Designing a minibinder against mouse prostate stem cell antigen

The binder covers a surface of strands and loops on the UPAR/Ly6 domain of mouse prostate stem cell antigen, where hydrophobic side chains lie among polar and charged ones. The binder itself is a helical protein of 81 residues.

Target sequence: LQCYSCTAQMNNRDCLNVQNCSLDQHSCFTSRIRAIGLVTVISKGCSSQCEDDSENYYLGKKNITCCYSDLCNVN

Starting binder sequence: NKASAEEINELRRLARQFRRLRRQAEAQGREEEAEEIDFILAMIEELLSAAAKNELKKKVAKEVIRFARKRLKELEKLLNQ

Predicted starting complex, target first:
């Protein structure tokens, strides 16, 4: 499995590095932490235990999106 | 350009201050403020994770520091009335 990979970037175009996953990593993730009035903090990578999640806060939103094919975490 | 040691230390200082305020909010029964603090801490911890990998960009650090400093002052006023 191959996934896009980045840590704590503010722009999706900075998340184009490709990581080769280990054998026990069957998913790609995208993590977004968005504060109102500020840009989104984005991280992407491989995961072995990925679950979709979304949490709303007064100041913003956190979510994790999982997918299961090569380079699927492009967006 | 990568975040400097000064910016990384400022993120650590801010995290300590928010953890202190989280305890105050909890003691006052202010659950909404505690959740706000948890959200801010999650963002700071993500940046500190990037810093540990030598991947934290200075622009990202500066933007989050500016945001966190503003919220810290607002929360200190609210919790220490």
């Amino acid at each position: 499995l191959q996934c896009y990979s980045c840590t704590a970037q503010m722009n999706n175009r900075d998340c184009l590095n490709v990581q080769n996953c280990s054998l026990d990593q069957h998913s790609c993730f995208t993590s977004r932490i968005r504060a109102i009035g500020l840009v989104t903090v984005i991280s992407k990578g491989c995961s072995s235990q990925c679950e979709d999640d979304s949490e709303n806060y007064y100041l913003g939103k956190k979510n994790i999106t999982c997918c299961y094919s090569d380079l699927c975490n492009v967006n | 350009n990568k975040a400097s040691a000064e910016e990384i230390n400022e993120l650590r200082r801010l995290a300590r201050q928010f953890r202190r305020l989280r305890r105050q909010a909890e003691a006052q029964g202010r659950e909404e403020e505690a959740e706000e603090i948890d959200f801010i801490l999650a963002m700071i911890e993500e940046l500190l994770s990037a810093a540990a990998k030598n991947e934290l960009k200075k622009k990202v650090a500066k933007e989050v520091i500016r945001f966190a400093r503003k919220r810290l002052k607002e929360l200190e006023k609210l919790l220490n009335q």

At the start, the binder's second helix lies across target I33, A35 and V41 and reaches the stretch from Y57 to K62. The binder loop that follows meets target T7, Q9 and D14, and the third helix touches target M10, A35, L38 and L59. However plausible they look, all structures and binding effects here are computed, not measured. Each variant is made from the current lead, meaning the best design so far.

1. Does the F39E variant hold on to the target more tightly? Prediction: Seemingly not; its grip stays similar. In helix 2, F39 rests against target I33, A35, Y57 and L59 through K62. Glutamate keeps target A35 and K61 and hydrogen bonds to the backbone of I36, while the binder shifts and its E35 forms a salt bridge with target K61. These polar contacts may offset the lost packing. The starting design remains the lead.

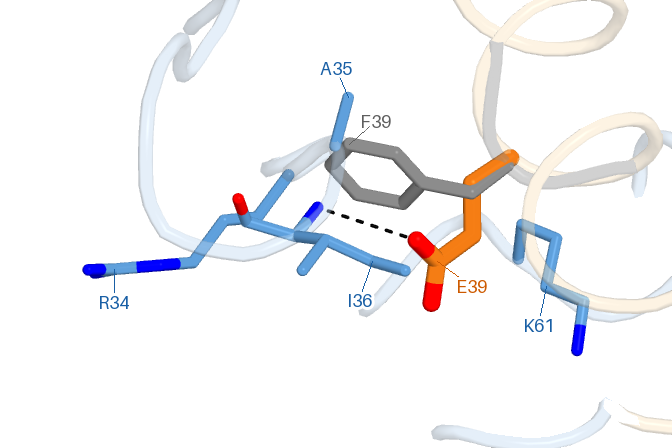
F39E near target R34, A35, I36 and K61, with the old binder laid onto the new pose, the old side chain gray, the new one orange and target residues blue. Only one of the repeated predictions is pictured each time, with dashes for its possible hydrogen bonds; the description keeps to bonds found in a majority of the models.

2. Is E46I likely to be harmful to binding? Prediction: Yes, likely harmful. E46, in helix 2, hydrogen bonds to target S43, and with isoleucine the binder cannot be placed reliably. A stiff, branched side chain may fit this spot less well than a long, flexible one.

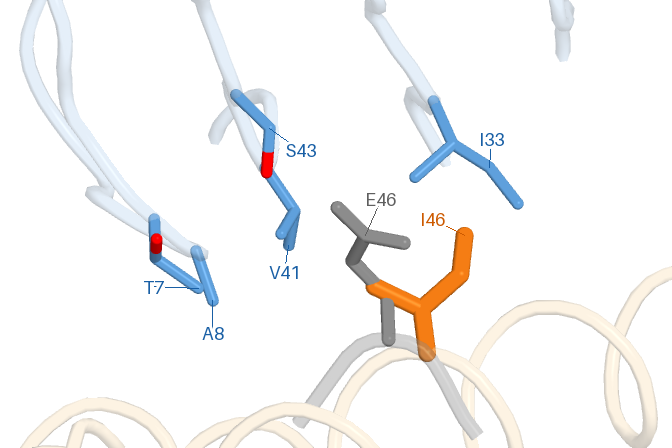
E46I beside target T7, A8, I33, V41 and S43.

3. Compare the E35W/V60I/V64Q variant with the current lead: which binds the target more tightly? Prediction: The lead does, by far. In the lead, E35 of helix 2 lies against target Y57; in helix 3, V60 contacts target M10 and V64 grazes target M10 and V41. The variant has no dependable bound structure, so the loss cannot be traced to any one substitution.

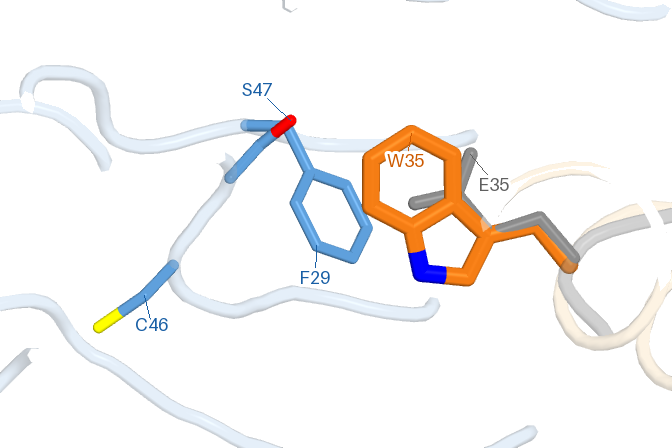
E35W with target F29, C46 and S47, the old binder laid onto the new pose.

4. Does the K53H variant grip the target more tightly? Prediction: Seemingly not; its grip loosens. K53, at the end of helix 2, only brushes target T7, and histidine makes no lasting contact. Farther away, binder F39 and A42 lose target K62, while F39 gains target R34. These small changes do not clearly explain the result.

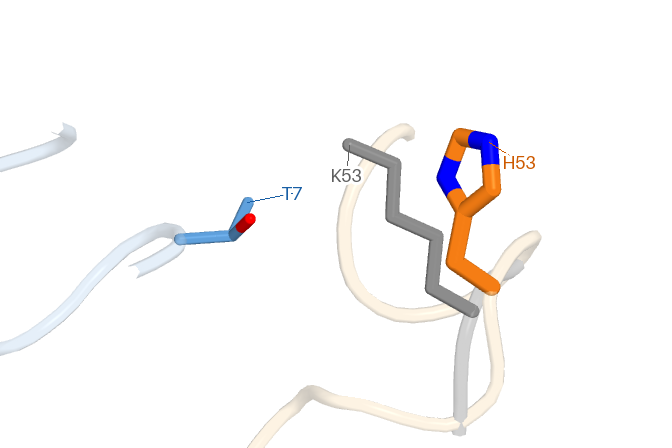
K53H and target T7.

5. Is E55Q likely to harm binding? Prediction: No, likely neutral. This binder loop position hydrogen bonds to target T7 as either glutamate or glutamine, which suggests that the bond needs no negative charge. Binder F39 and A42 again lose target K62, here at no apparent cost. The lead is unchanged.

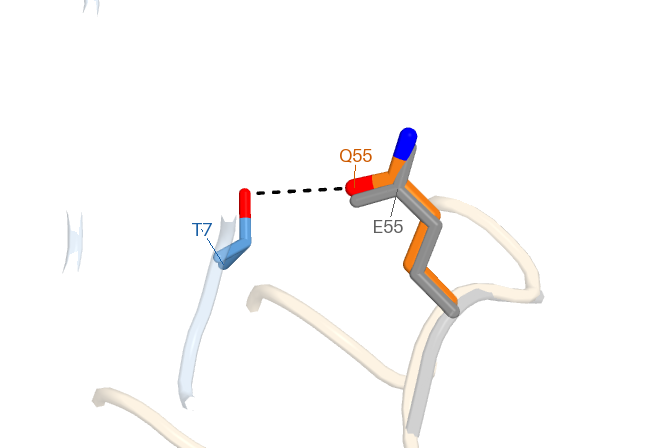
Binder E55Q and target T7.

6. Which binds more tightly, the A50T/V64M/R71M variant or the current lead? Prediction: The lead, by a wide margin. Its A50, in helix 2, sits against target T7, while in helix 3 V64 skims target M10 and V41 and R71 leans on target L59. Larger side chains at 50 and 64 might crowd the interface, but the variant's placement is too uncertain to tell.

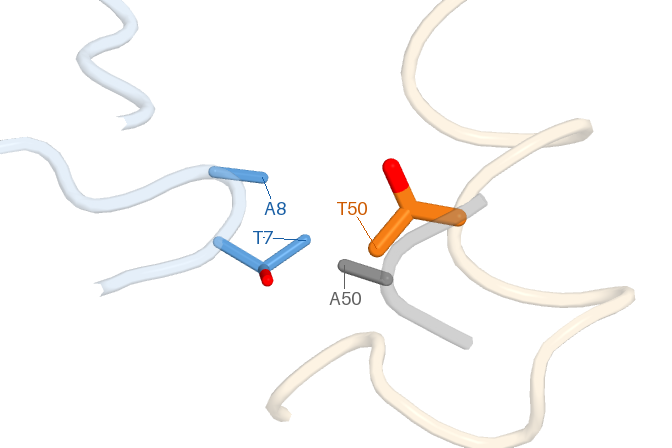
A50T beside target T7 and A8.

7. Does the K2L/M43F/E46L variant hold the target more firmly? Prediction: Seemingly not; its hold weakens. K2, near the binder's N terminus, has no regular target partner. In helix 2, M43 covers target I33 and V41, and E46 bonds to target S43. No reliable pose emerges for the variant, so simply adding hydrophobic side chains over this patch appears insufficient.

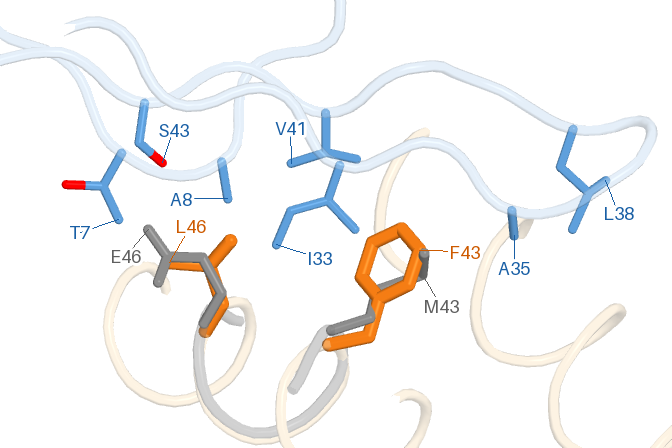
M43F and E46L among target A8, I33, A35, L38, V41 and S43.

8. Is E35R likely to be harmful to binding? Prediction: No, likely very beneficial. Like glutamate, arginine at this helix 2 position lies against target Y57, but it also hydrogen bonds to the backbone of target N56. Neighboring binder E36 gains contact with target Y57 and hydrogen bonds to the backbone of Y58 and L59. Arginine's reach, and its positive charge near target E55, may help seat this part of the helix. This variant becomes the lead.

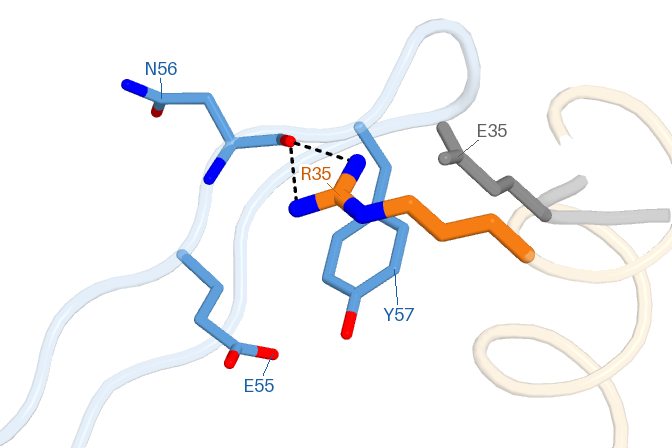
E35R beside target E55, N56 and Y57.

9. Compare F39D/K59I with the current lead: which binds more tightly? Prediction: The lead does, by a long way. Binder K59, in helix 3, makes no consistent target contact, whereas F39 spans the target from I33 and A35 to Y57 and L59. A short, charged aspartate is probably a poor replacement for that ring, though the substitutions are not separated and the variant's pose is uncertain.

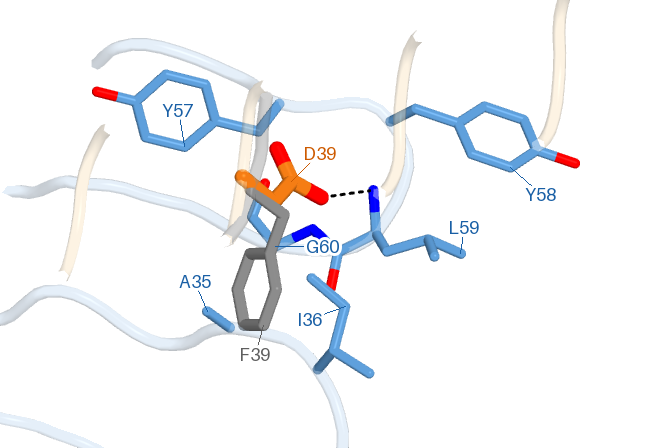
F39D with target A35, I36 and Y57 through G60, the old binder laid onto the new pose.

10. Does the V60T/R71Q variant hold on to the target more tightly? Prediction: Seemingly yes. Both helix 3 positions keep their partners, 60 against target M10 and 71 against target L59. The backbone of binder E55 gains a hydrogen bond to target Q9. Threonine adds polarity at about valine's size, and glutamine removes a positive charge; either could contribute. Both are carried forward.

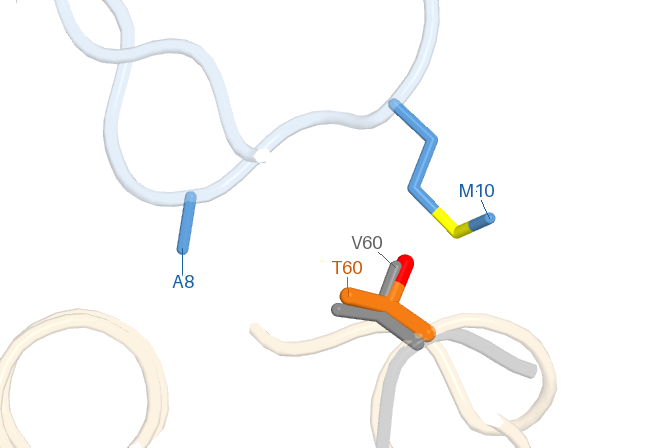
V60T beside target A8 and M10.

11. Is M43L/E55Q/E63A likely to hurt binding? Prediction: No, likely slightly beneficial. Leucine covers hydrophobic target I33 and V41 as methionine does, and binder Q55 keeps the backbone bond to target Q9. In helix 3, E63A gives up target M10 and only grazes L38, while binder E46 and L47 lose target V41. The contacts do not explain the small gain. All three substitutions join the lead.

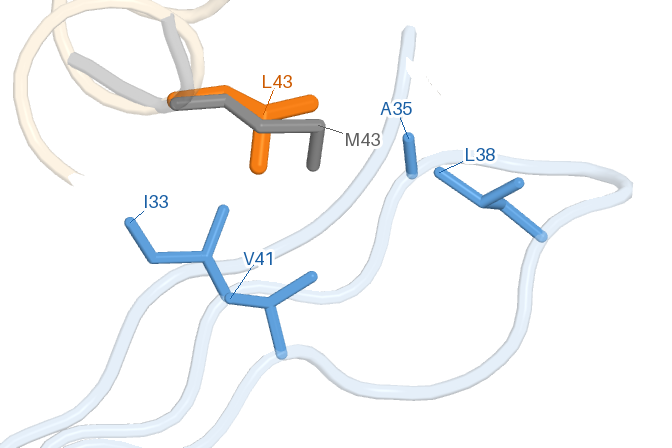
M43L among target I33, A35, L38 and V41.

12. Set E36Y/F39T against the current lead: which binds more tightly? Prediction: The lead, by far. These helix 2 substitutions remove both the E36 carboxylate, which suits hydrogen bonding to the backbone of target Y58 and L59, and the broadly packed F39 ring. The variant finds no trustworthy pose, and either loss could be responsible.

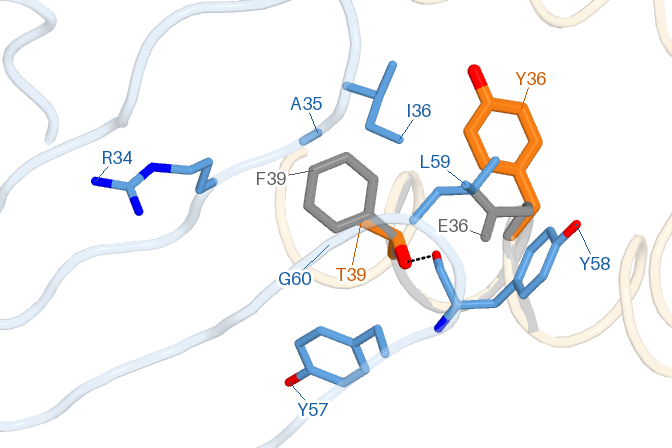
E36Y and F39T with target R34 through I36 and Y57 through G60, the old binder laid onto the new pose.

13. Does the R35W/Q71F variant grip the target more firmly? Prediction: Seemingly not; its grip loosens greatly. Tryptophan retains arginine's contacts with target Y57 and the N56 backbone and adds target E55. Phenylalanine, like glutamine, touches target L59. The contacts offer no clear cause, although lost positive charge or awkward aromatic bulk might matter.

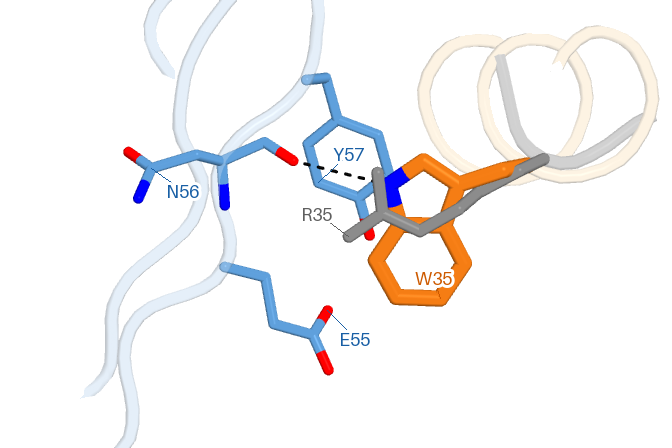
R35W beside target E55, N56 and Y57.

14. Is E46M/A52S/A63P likely to be harmful to binding? Prediction: No, likely neutral. Methionine trades the hydrogen bond to target S43 for wider packing across A8, S31, I33, V41 and S43. Binder position 52 still has no steady partner, and P63 just brushes target M10 and L38. Binder R35 and K59 gain salt bridges to target E55 and D14, respectively, but Q55 loses its bond to target Q9. Proline may also strain helix 3, offsetting any gains. The lead stays as it is.

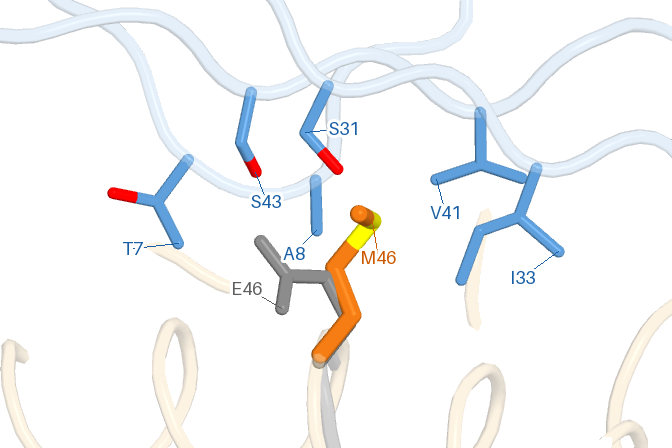
E46M among target A8, S31, I33, V41 and S43.

15. Which binds the target more tightly, R35E/F39A/L43I or the current lead? Prediction: The lead does, by a large margin. Binder E35 bonds to the backbone of target Y58 instead of N56, and A39 keeps only target A35 and Y57. Binder I43 adds target A35 and V39 to I33 and V41. The pose shifts, and binder E36 loses target Y57 and Y58. Removing both the arginine and the ring plausibly unseats helix 2.

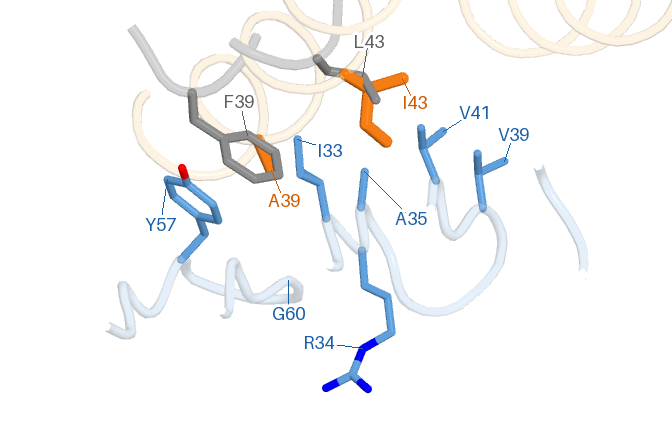
F39A and L43I among target I33, A35, V39, V41 and Y57.

16. Does the E36D/S49E variant hold on more tightly? Prediction: Seemingly not; its hold slackens. Binder E36 touches target Y57 through L59 and bonds to the backbone there, but aspartate keeps only the packing against L59. Farther along helix 2, E49 makes fuller contact with target T7 than serine does. Aspartate preserves the charge yet is one carbon shorter, so lost reach is a reasonable explanation.

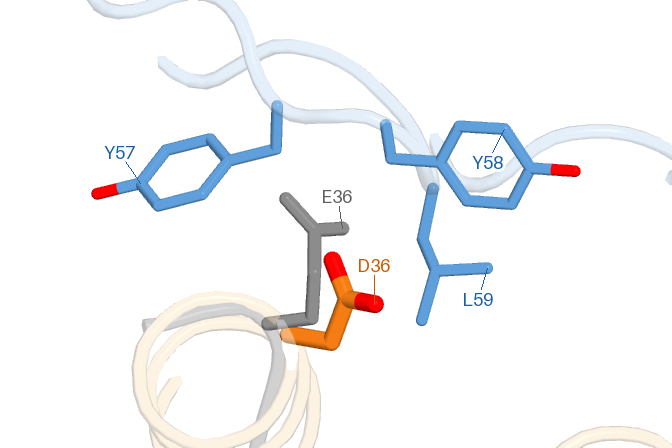
E36D beside target Y57, Y58 and L59.

17. Is E46M/A50G likely to harm binding? Prediction: No, likely a little beneficial. Where glutamate meets target A8 and S43, flexible methionine also reaches S31, I33 and V41. Glycine reduces position 50 to a light touch on target T7 and A8. Binder Q55 gains a hydrogen bond to the target T7 backbone, while K57 loses one to target Q9. The wider packing may help, but the gain belongs to the pair, and both are kept.

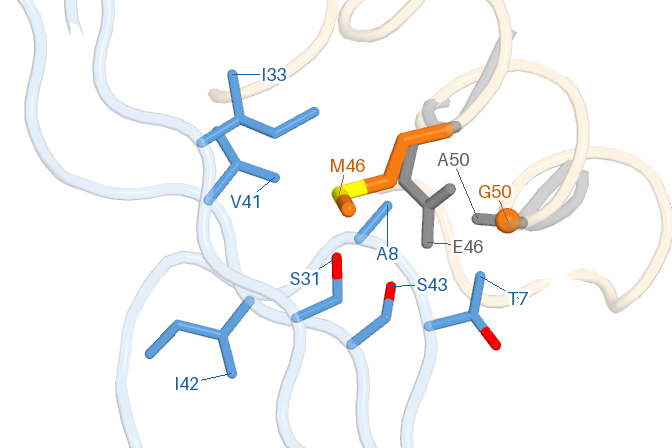
E46M and A50G among target T7, A8, S31, I33, V41 and S43.

18. Compare M46A/G50Y with the current lead: which binds more tightly? Prediction: The lead, by far. Alanine is too short to cover the target strands as M46 does, and tyrosine puts a large ring where G50 lies close to target T7 and A8. A cavity, a clash or both may result, though the variant cannot be positioned with confidence.

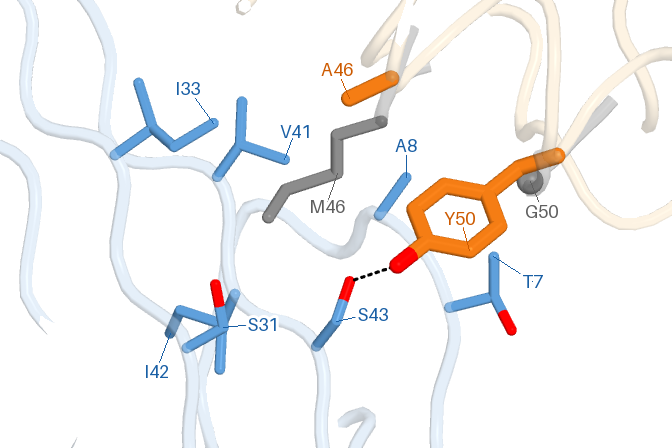
M46A and G50Y among target T7, A8, S31, I33, V41 and S43.

19. Does the E36M/M46F variant hold on to the target more tightly? Prediction: Seemingly not; its grip is much looser. Binder M36 still touches target Y58 and L59 but loses Y57 and the hydrogen bonds to the backbone. Binder F46 keeps most of methionine's partners, exchanging target A8 for I42, and K53 now rests against target T7 without its hydrogen bond. The missing bonds, the rigid ring or both could account for the drop.

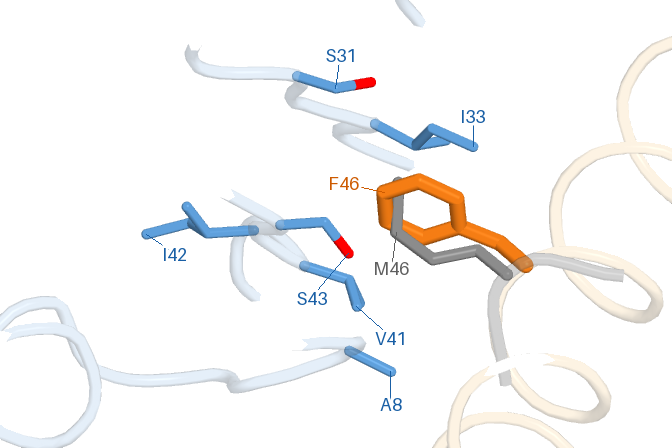
M46F among target A8, S31, I33, V41, I42 and S43.

The best design overall is variant 17, which is predicted to bind far better than the start. It carries E35R/M43L/E46M/A50G/E55Q/V60T/E63A/R71Q.

Final binder sequence: NKASAEEINELRRLARQFRRLRRQAEAQGREEEAREIDFILALIEMLLSGAAKNQLKKKTAKAVIRFARKQLKELEKLLNQ

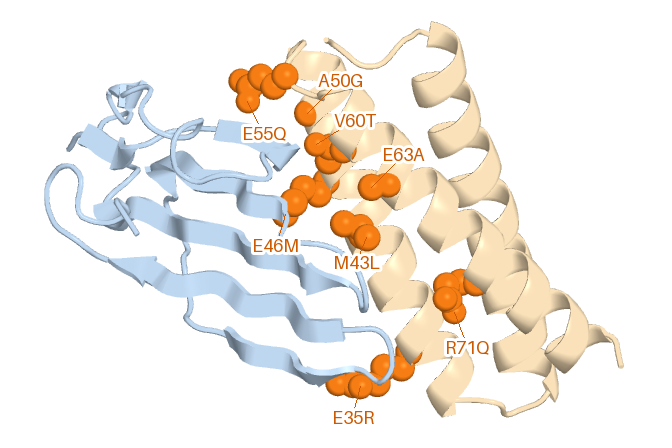
The final complex, with the target pale blue, the binder pale orange and side chains that differ from the start as orange spheres.

The predictions favor a binder whose second helix grips target N56 through L59 while covering the neighboring hydrophobic strands. Arginine at binder position 35 has the clearest support, as the only substitution to give a large gain alone. Beside it, the favored residues are glutamate at 36, long enough to bond to the target backbone, and phenylalanine at 39 for broad packing, although glutamate there is tolerated in a shifted pose. Over target I33 and V41, the best design uses leucine at 43 and flexible methionine at 46, with a very small residue nearby at 50.

Around that core, binder K53, Q55 and K57 supply polar contacts to target T7, Q9 and D14, while binder T60, F67 and Q71 rest on target M10, A35, L38 and L59. Support for many of these choices comes only from combined substitutions or modelled contacts. The predictions disfavor isoleucine at 46 and histidine at 53. Judging from combined substitutions, they also argue against tryptophan at 35, shorter or uncharged residues at 36, small residues at 39, and aromatic rings at 46, 50 or 71.